Designing a nanobody against a SnoaL-like domain-containing protein

The site on this SnoaL-like domain-containing protein posed a problem of mixed chemistry. Greasy side chains lay among acidic and basic ones, spread over loops, strands and a helix, so a nanobody had to cover nonpolar surface while accommodating both kinds of charge. Every structure and effect described here was computed, and none was measured.

Target sequence: MSNLETAKAMIAAYNAQDVDTYVSYMTDDACEANYRGDVVREGKEGTRSGLAAAFARWPQNHAEIKDAQQVGTYVLMREHVTRGPATDGSPLVEPFDVVAVYSFEGDKCSRVEFIR

Starting nanobody: QVQLQESGGGLVQAGGSLRLSCAASGRTIRNFNVGWFRKAPGKEREFVAAIEKNLGIKYYADSVKGRFAFSRDNAKNTVYLQMNSLKPEDTAVYYCVASENEDFDDIYKQDGLYWGQGTQVTVSS

In silico complex, binder last:
């Protein structure tokens, strides 16, 4: 599978709330971070636990691919994200667009960076 | 050390609009999660709206969704709360709050917040 196909499969797993499939595409030390900002989820296991918590909190969350491009070992995704209502009574999240940059080492994703 | 100064409160008829402003000084507002709480007599303080510092994601209480809109003007170091279709139930003192904490949920938990002095909003029927 190309890196572009892998990033799309990761988003499909994310939308199915399938944490195990999502992280199966990642290197062990992969992280998800805000561009020029904080690490959001550290490592494959930090991503597993962080996404499991997020999916429990927002069971209707969805990321729609608006644009996708591969440049070298990077895949750039413009995503429209909706969370839906939270299970814990927390405030409603206004839908938003974000660019996610997926970096690859071989056939595994080693980093995701969010830009908005 | 960020100081927050609210303005724009007042008396308005039901169905009317107001725009609240929160001007920050001492620090750049971009580096904070920023929110609004309100306190009505006899009620607990309640969350109204917030904007997250990293990606600018906006959050709203159910009671104000679709009527209130949060915005940020980094050039003026100011955030705004546009309040439309106001109801008597929106009558409260509105407080601007800011948090530099990484955990955005600290806004909802009211943990480690900088608070403004508040501005009164009164909605008559």
């Amino acid at each position: 599978m190309s890196n572009l196909e892998t990033a799309k499969a990761m988003i499909a797993a994310y939308n199915a709330q399938d944490v195990d499939t999502y992280v199966s595409y990642m290197t062990d030390d992969a992280c998800e971070a805000n561009y020029r900002g904080d690490v959001v989820r550290e490592g494959k296991e930090g991503t597993r636990s962080g996404l499991a918590a997020a999916f429990a909190r927002w069971p209707q969350n969805h990321a729609e691919i608006k644009d996708a491009q591969q440049v070298g070992t990077y895949v750039l995704m413009r995503e429209h994200v909706t969370r839906g209502p939270a299970t814990d009574g927390s405030p409603l999240v206004e839908p938003f667009d974000v660019v996610a940059v997926y970096s690859f080492e071989g056939d595994k994703c080693s980093r995701v960076e969010f830009i908005r | 050390q960020v100081q927050l100064q609210e303005s724009g409160g007042g008396l308005v008829q039901a169905g009317g609009s107001l725009r609240l402003s929160c001007a920050a000084s001492g620090r750049t507002i971009r580096n904070f999660n920023v929110g609004w709480f309100r306190k009505a007599p006899g009620k607990e303080r309640e969350f109204v709206a917030a904007i997250e510092k990293n990606l600018g994601i906006k959050y709203y209480a159910d009671s104000v969704k679709g009527r209130f809109a949060f915005s940020r003007d980094n050039a003026k170091n100011t955030v705004y709360l546009q309040m439309n279709s106001l109801k008597p139930e929106d009558t409260a003192v509105y407080y601007c709050v800011a948090s530099e904490n990484e955990d955005f949920d600290d806004i909802y938990k009211q943990d480690g917040l900088y608070w403004g002095q508040g501005t009164q909003v009164t909605v008559s029927s």

Residues are numbered sequentially along each chain, without an antibody numbering scheme. All mutations were in the nanobody, and each mutant was made from and compared with the baseline, the best design up to that point.

At the start, nanobody CDR2 residues L55 to Y59 lay against target V93, E94, F96, F114 and R116. The framework touched target P91, L92 and E94, while CDR3 reached target R57, S90 and P91.

1. The first mutant combined L55Y, G56E and Y59G in CDR2 with Y108F in CDR3, and was predicted to bind far more weakly. It could not be placed reliably on the target. In the baseline, L55 and G56 made backbone hydrogen bonds to target R116, Y59 touched target V93, and Y108 rested against target S90 and P91. Larger side chains may have crowded R116, but no single mutation could be blamed.

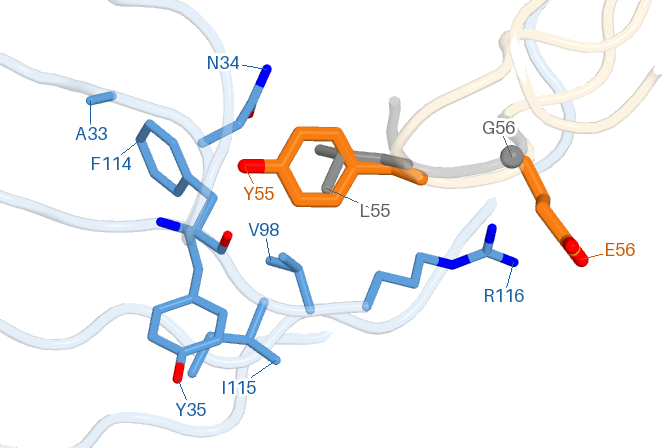
L55Y and G56E laid onto the baseline pose near target N34, F114 and R116, with old side chains gray, new ones orange and target residues blue. Dashes in these pictures mark polar contacts in a single prediction; the description keeps to bonds found in a majority of the models.

2. K58R, in CDR2, left predicted binding about the same. Lysine already lay against target E94, with a hydrogen bond joining their backbones. Arginine kept both contacts and added a salt bridge to E94, perhaps worth little because exposed charges are already well satisfied by water. The baseline kept its lysine.

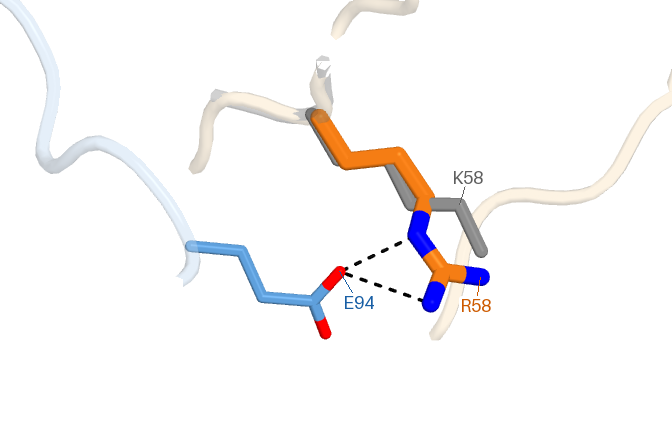
K58R beside target E94.

3. With N54F, I57L, K58S and Y59M, all in CDR2, the mutant ranked much lower, and its position was uncertain. The original residues had grazed target N34 and touched target F96, E94 and V93, respectively. Reshaping so much of the loop's contact face probably spoiled its fit.

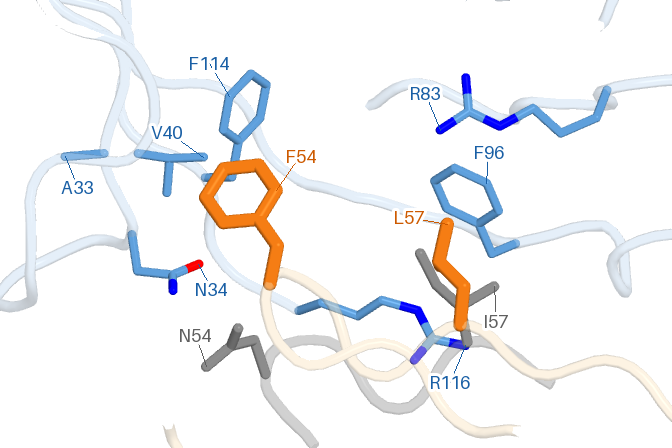
N54F and I57L near target N34, F96 and R116.

4. L55E and Y59F in CDR2, together with E102Y and D105L in CDR3, made predicted affinity fall steeply. No dependable binding mode emerged. The mutations put a charge where leucine had met target F114 and removed the acid that paired with target R57. Either could have been costly, though neither was isolated here.

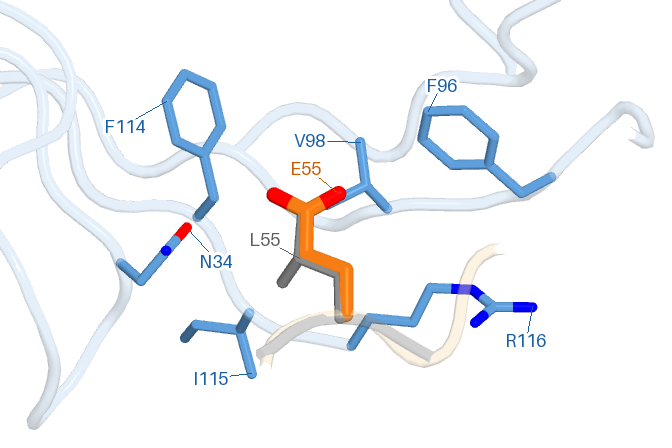
L55E overlaid on the baseline pose, near target F114, I115 and R116.

5. Y108W, in CDR3, was predicted to bind more tightly. Tryptophan rested against target S90 and P91, just as tyrosine had. Proline rings stack well against aromatic faces, so the broader indole plausibly covered this loop better. This mutant became the baseline.

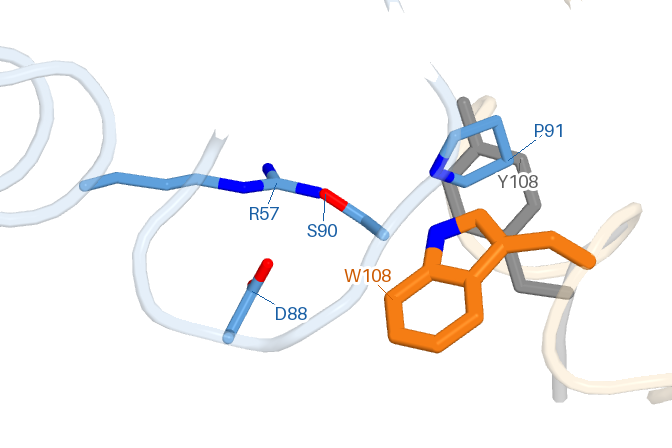
Y108W with target D88, S90 and P91.

6. The next mutant carried V34M in CDR1, K53R and K58R in CDR2, and N101S in CDR3, and its predicted binding was stronger. Nanobody positions 34 and 101 made no lasting contact before or after. R53 formed a salt bridge with target D38 that lysine had not, and neighboring N54 now touched D38 and hydrogen-bonded to it, including to its backbone. R58 paired with target E94 but also approached the like charge of target R116. The network around D38 was a plausible source of the gain, although the mutations were not separated. All four were carried forward.

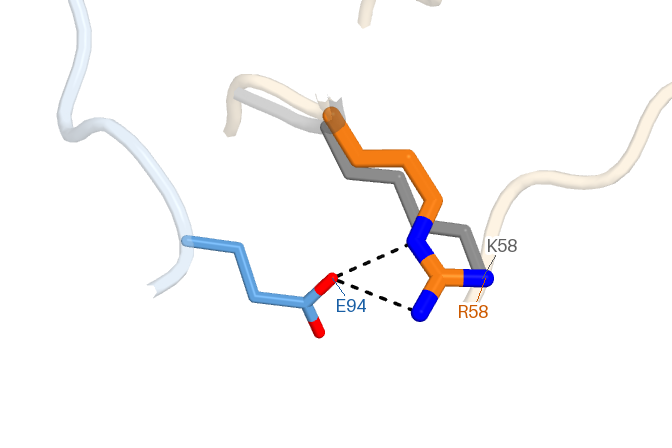
K58R alongside target E94.

7. E52D, R53I, L55F and Y59H, all in CDR2, gave a mutant far inferior by the score, with no trustworthy placement. E52 had only brushed target N34, whereas R53 had paired with target D38, L55 had nestled among target N34, F114, I115 and R116, and Y59 had touched target V93. Losing the ion pair and enlarging the leucine were both possible causes.

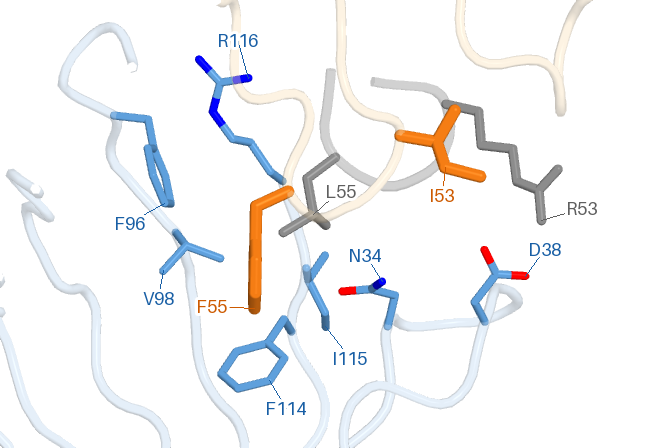
L55F and R53I superimposed on the baseline pose, with target D38, F114 and R116.

8. E102F alone, in CDR3, lowered predicted affinity sharply. The glutamate had sat close to target D38, so removing it might have been expected to relieve repulsion, yet the mutant found no convincing pose. The contacts did not explain this. An apparent charge conflict was evidently not reason enough to install a bulky aromatic ring.

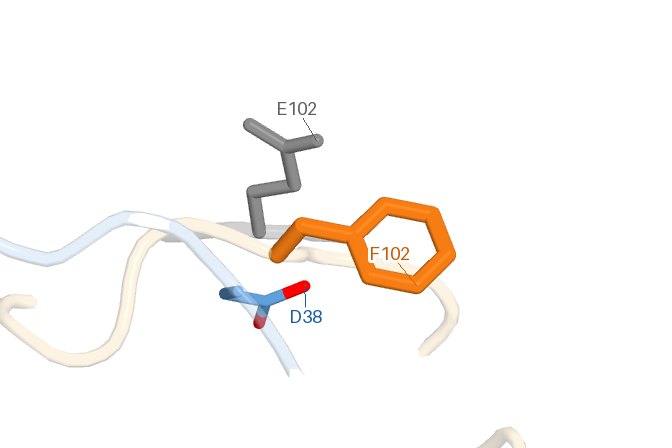
E102F set onto the baseline pose beside target D38.

9. R58L, in CDR2, was predicted to bind much more weakly. Leucine still touched target E94 and kept the backbone hydrogen bond, but the salt bridge disappeared, as did the hydrogen bond from nanobody N54 to the backbone of target D38. The close approach of like charges at target R116 also went, without rescuing the mutant. Since lysine and arginine had earlier performed alike, a long, positive side chain probably mattered more than the salt bridge itself.

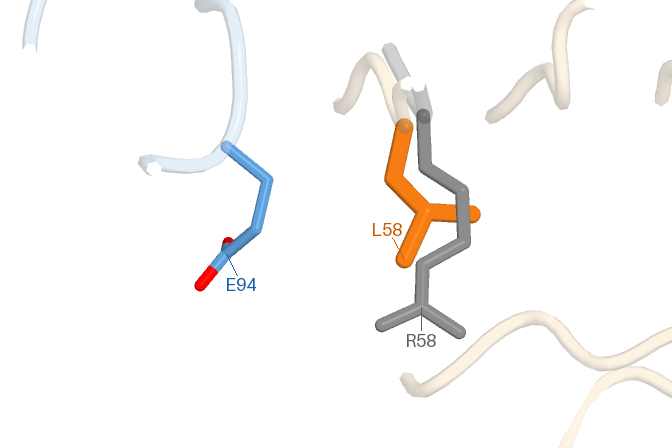
R58L next to target E94.

10. G56D, I57L and Y59S in CDR2, with D105N in CDR3, ranked far lower. The model could not settle on a complex. These positions had contacted target R116, F96, V93 and R57, respectively, so several anchors were altered together. Asparagine, for example, kept roughly the shape of D105 but lacked the charge for its salt bridge.

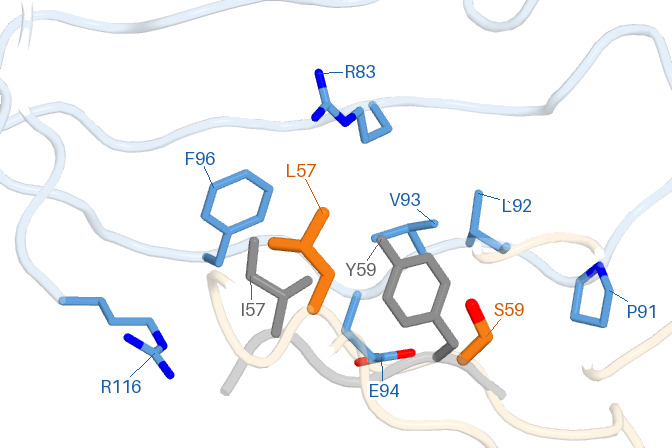
I57L and Y59S near target V93, E94 and F96.

11. With L55K, in CDR2, predicted binding was far weaker, and the pose became unreliable. Leucine had fitted against target N34, F114, I115 and R116. Lysine would have brought a positive charge into a largely nonpolar spot beside an arginine, a likely mismatch on both counts.

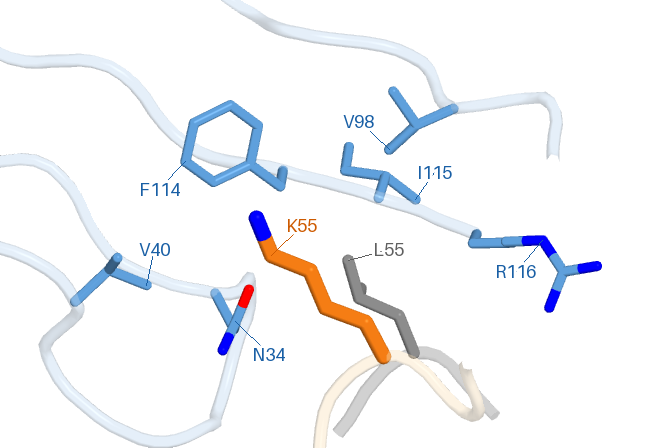
L55K placed on the baseline pose among target N34, F114, I115 and R116.

12. I57L, in CDR2, was greatly inferior by the score. Leucine still touched target F96 and now also reached target R116, but nanobody N54 lost its close packing with target D38, and L55 lost its contact with target I115. Isoleucine branches nearer the backbone than leucine, and that shape may have held the loop in register. Matching size and greasiness was not enough.

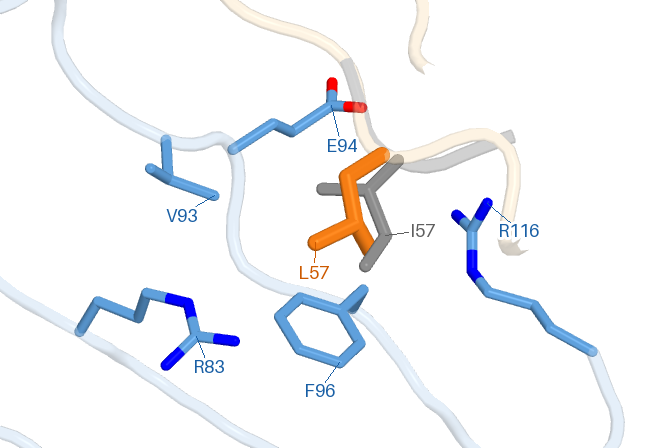
I57L with target E94, F96 and R116.

13. Predicted affinity fell a long way with N54S, R58H and Y59F in CDR2 plus W108L in CDR3. No credible arrangement was found. The baseline had used N54 to hydrogen-bond with target D38, R58 to pair with target E94, Y59 to touch target V93, and W108 to cover target S90 and P91. Smaller replacements may have fallen short of these partners, but their separate effects were unknown.

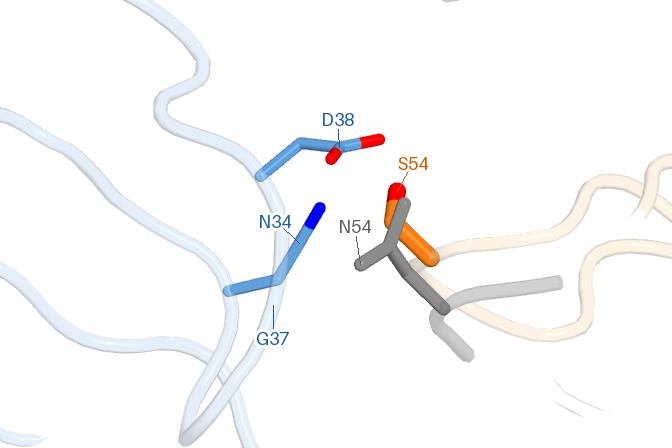
N54S overlaid on the baseline pose, near target N34, G37 and D38.

14. D105Q, in CDR3, ranked much lower. Aspartate had formed a salt bridge with target R57, in a helix, and the glutamine mutant could not be positioned with confidence. Glutamine is longer and neutral, so the result suggested a need for a short acid here. That also fitted the earlier mutants carrying leucine or asparagine at this position, though both had other mutations.

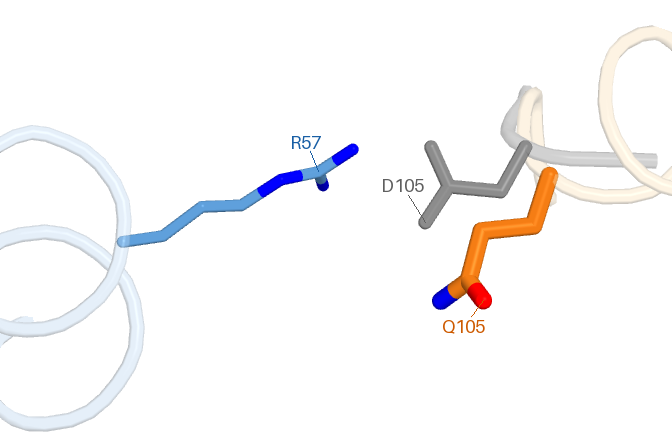
D105Q laid onto the baseline pose by target R57.

15. The CDR2 mutant with E52R, L55D, R58T and Y59R was predicted to bind far more weakly, and its placement was again uncertain. It put charges where L55 had met target F114 and Y59 had met target V93, reversed the charge beside target N34, and removed the arginine paired with target E94. Any of these could have contributed.

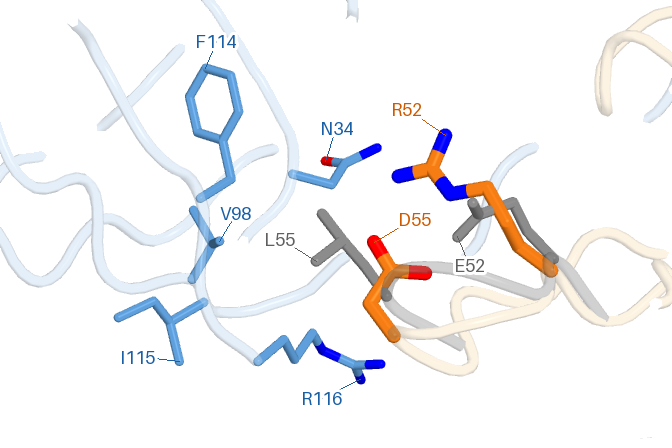
L55D and E52R superimposed on the baseline pose, near target N34, F114 and R116.

16. R53Q, in CDR2, weakened predicted binding. Glutamine made no persistent contact in place of the salt bridge to target D38, and nanobody N54 also lost its packing and hydrogen bonds with that residue. The network had been absent with the original lysine too, which suggested that arginine's reach and guanidinium group helped hold N54 against D38.

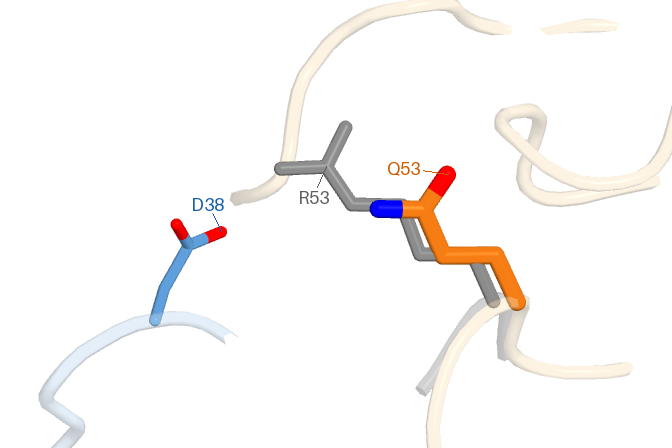
R53Q near target D38.

17. With F104V, in CDR3, predicted affinity rose. Neither phenylalanine nor valine made lasting contact with the target. Elsewhere in the loop, E102 came to rest against target D38, and D105 moved near the like charge of target D88. The smaller residue may have let CDR3 settle differently, but these contacts did not clearly explain the gain. The mutation was kept.

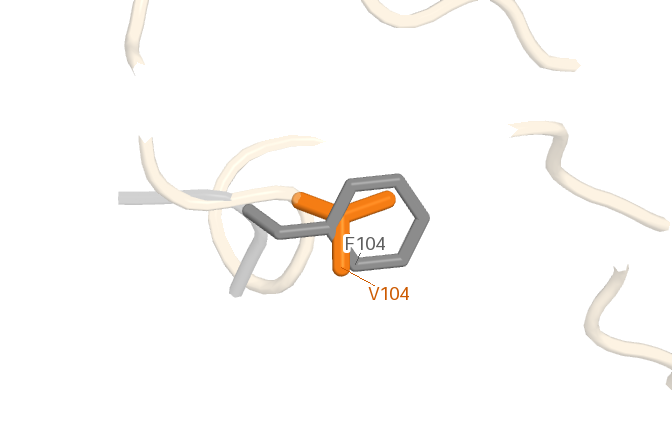
F104V, with no target residue close enough to be drawn.

That mutant was the best design overall. It carried V34M, K53R, K58R, N101S, F104V and Y108W, ranked far higher than the starting nanobody, and had a confidently modelled interface.

Final nanobody: QVQLQESGGGLVQAGGSLRLSCAASGRTIRNFNMGWFRKAPGKEREFVAAIERNLGIRYYADSVKGRFAFSRDNAKNTVYLQMNSLKPEDTAVYYCVASESEDVDDIWKQDGLYWGQGTQVTVSS

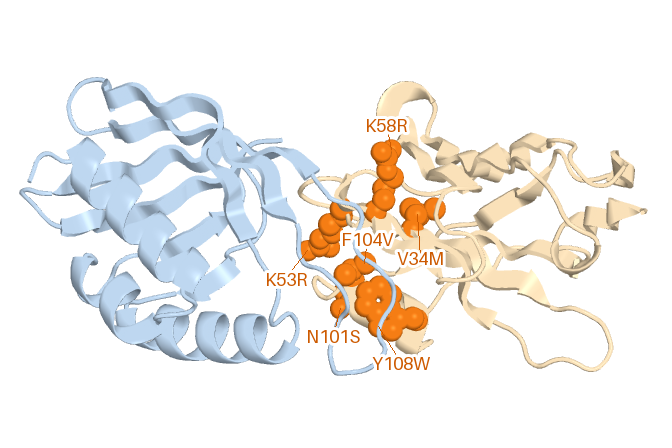
The whole final complex, with the target pale blue, the nanobody pale orange and side chains that differ from the start as orange spheres.

For this target, the predictions favored a closely fitted CDR2. Its nonpolar center was L55 against target F114 and I115, and I57 against target F96. Around these lay R53 and N54 at target D38, and a long, positive residue at nanobody position 58 beside target E94. G56 and Y59 stayed in place against target R116 and V93, but were never changed alone. The framework contacts from F47, Y60, D62 and K65 went untested.

In CDR3, the predictions favored aspartate at 105 facing target R57, tryptophan at 108 over target S90 and P91, and valine over phenylalanine at 104. They argued against lysine at nanobody position 55, leucine at 57 or 58, glutamine at 53 or 105, and phenylalanine at 102. Every mutant that changed three or more CDR2 positions at once also ranked far lower, so the predictions favored preserving the loop's fit and refining the contacts around it.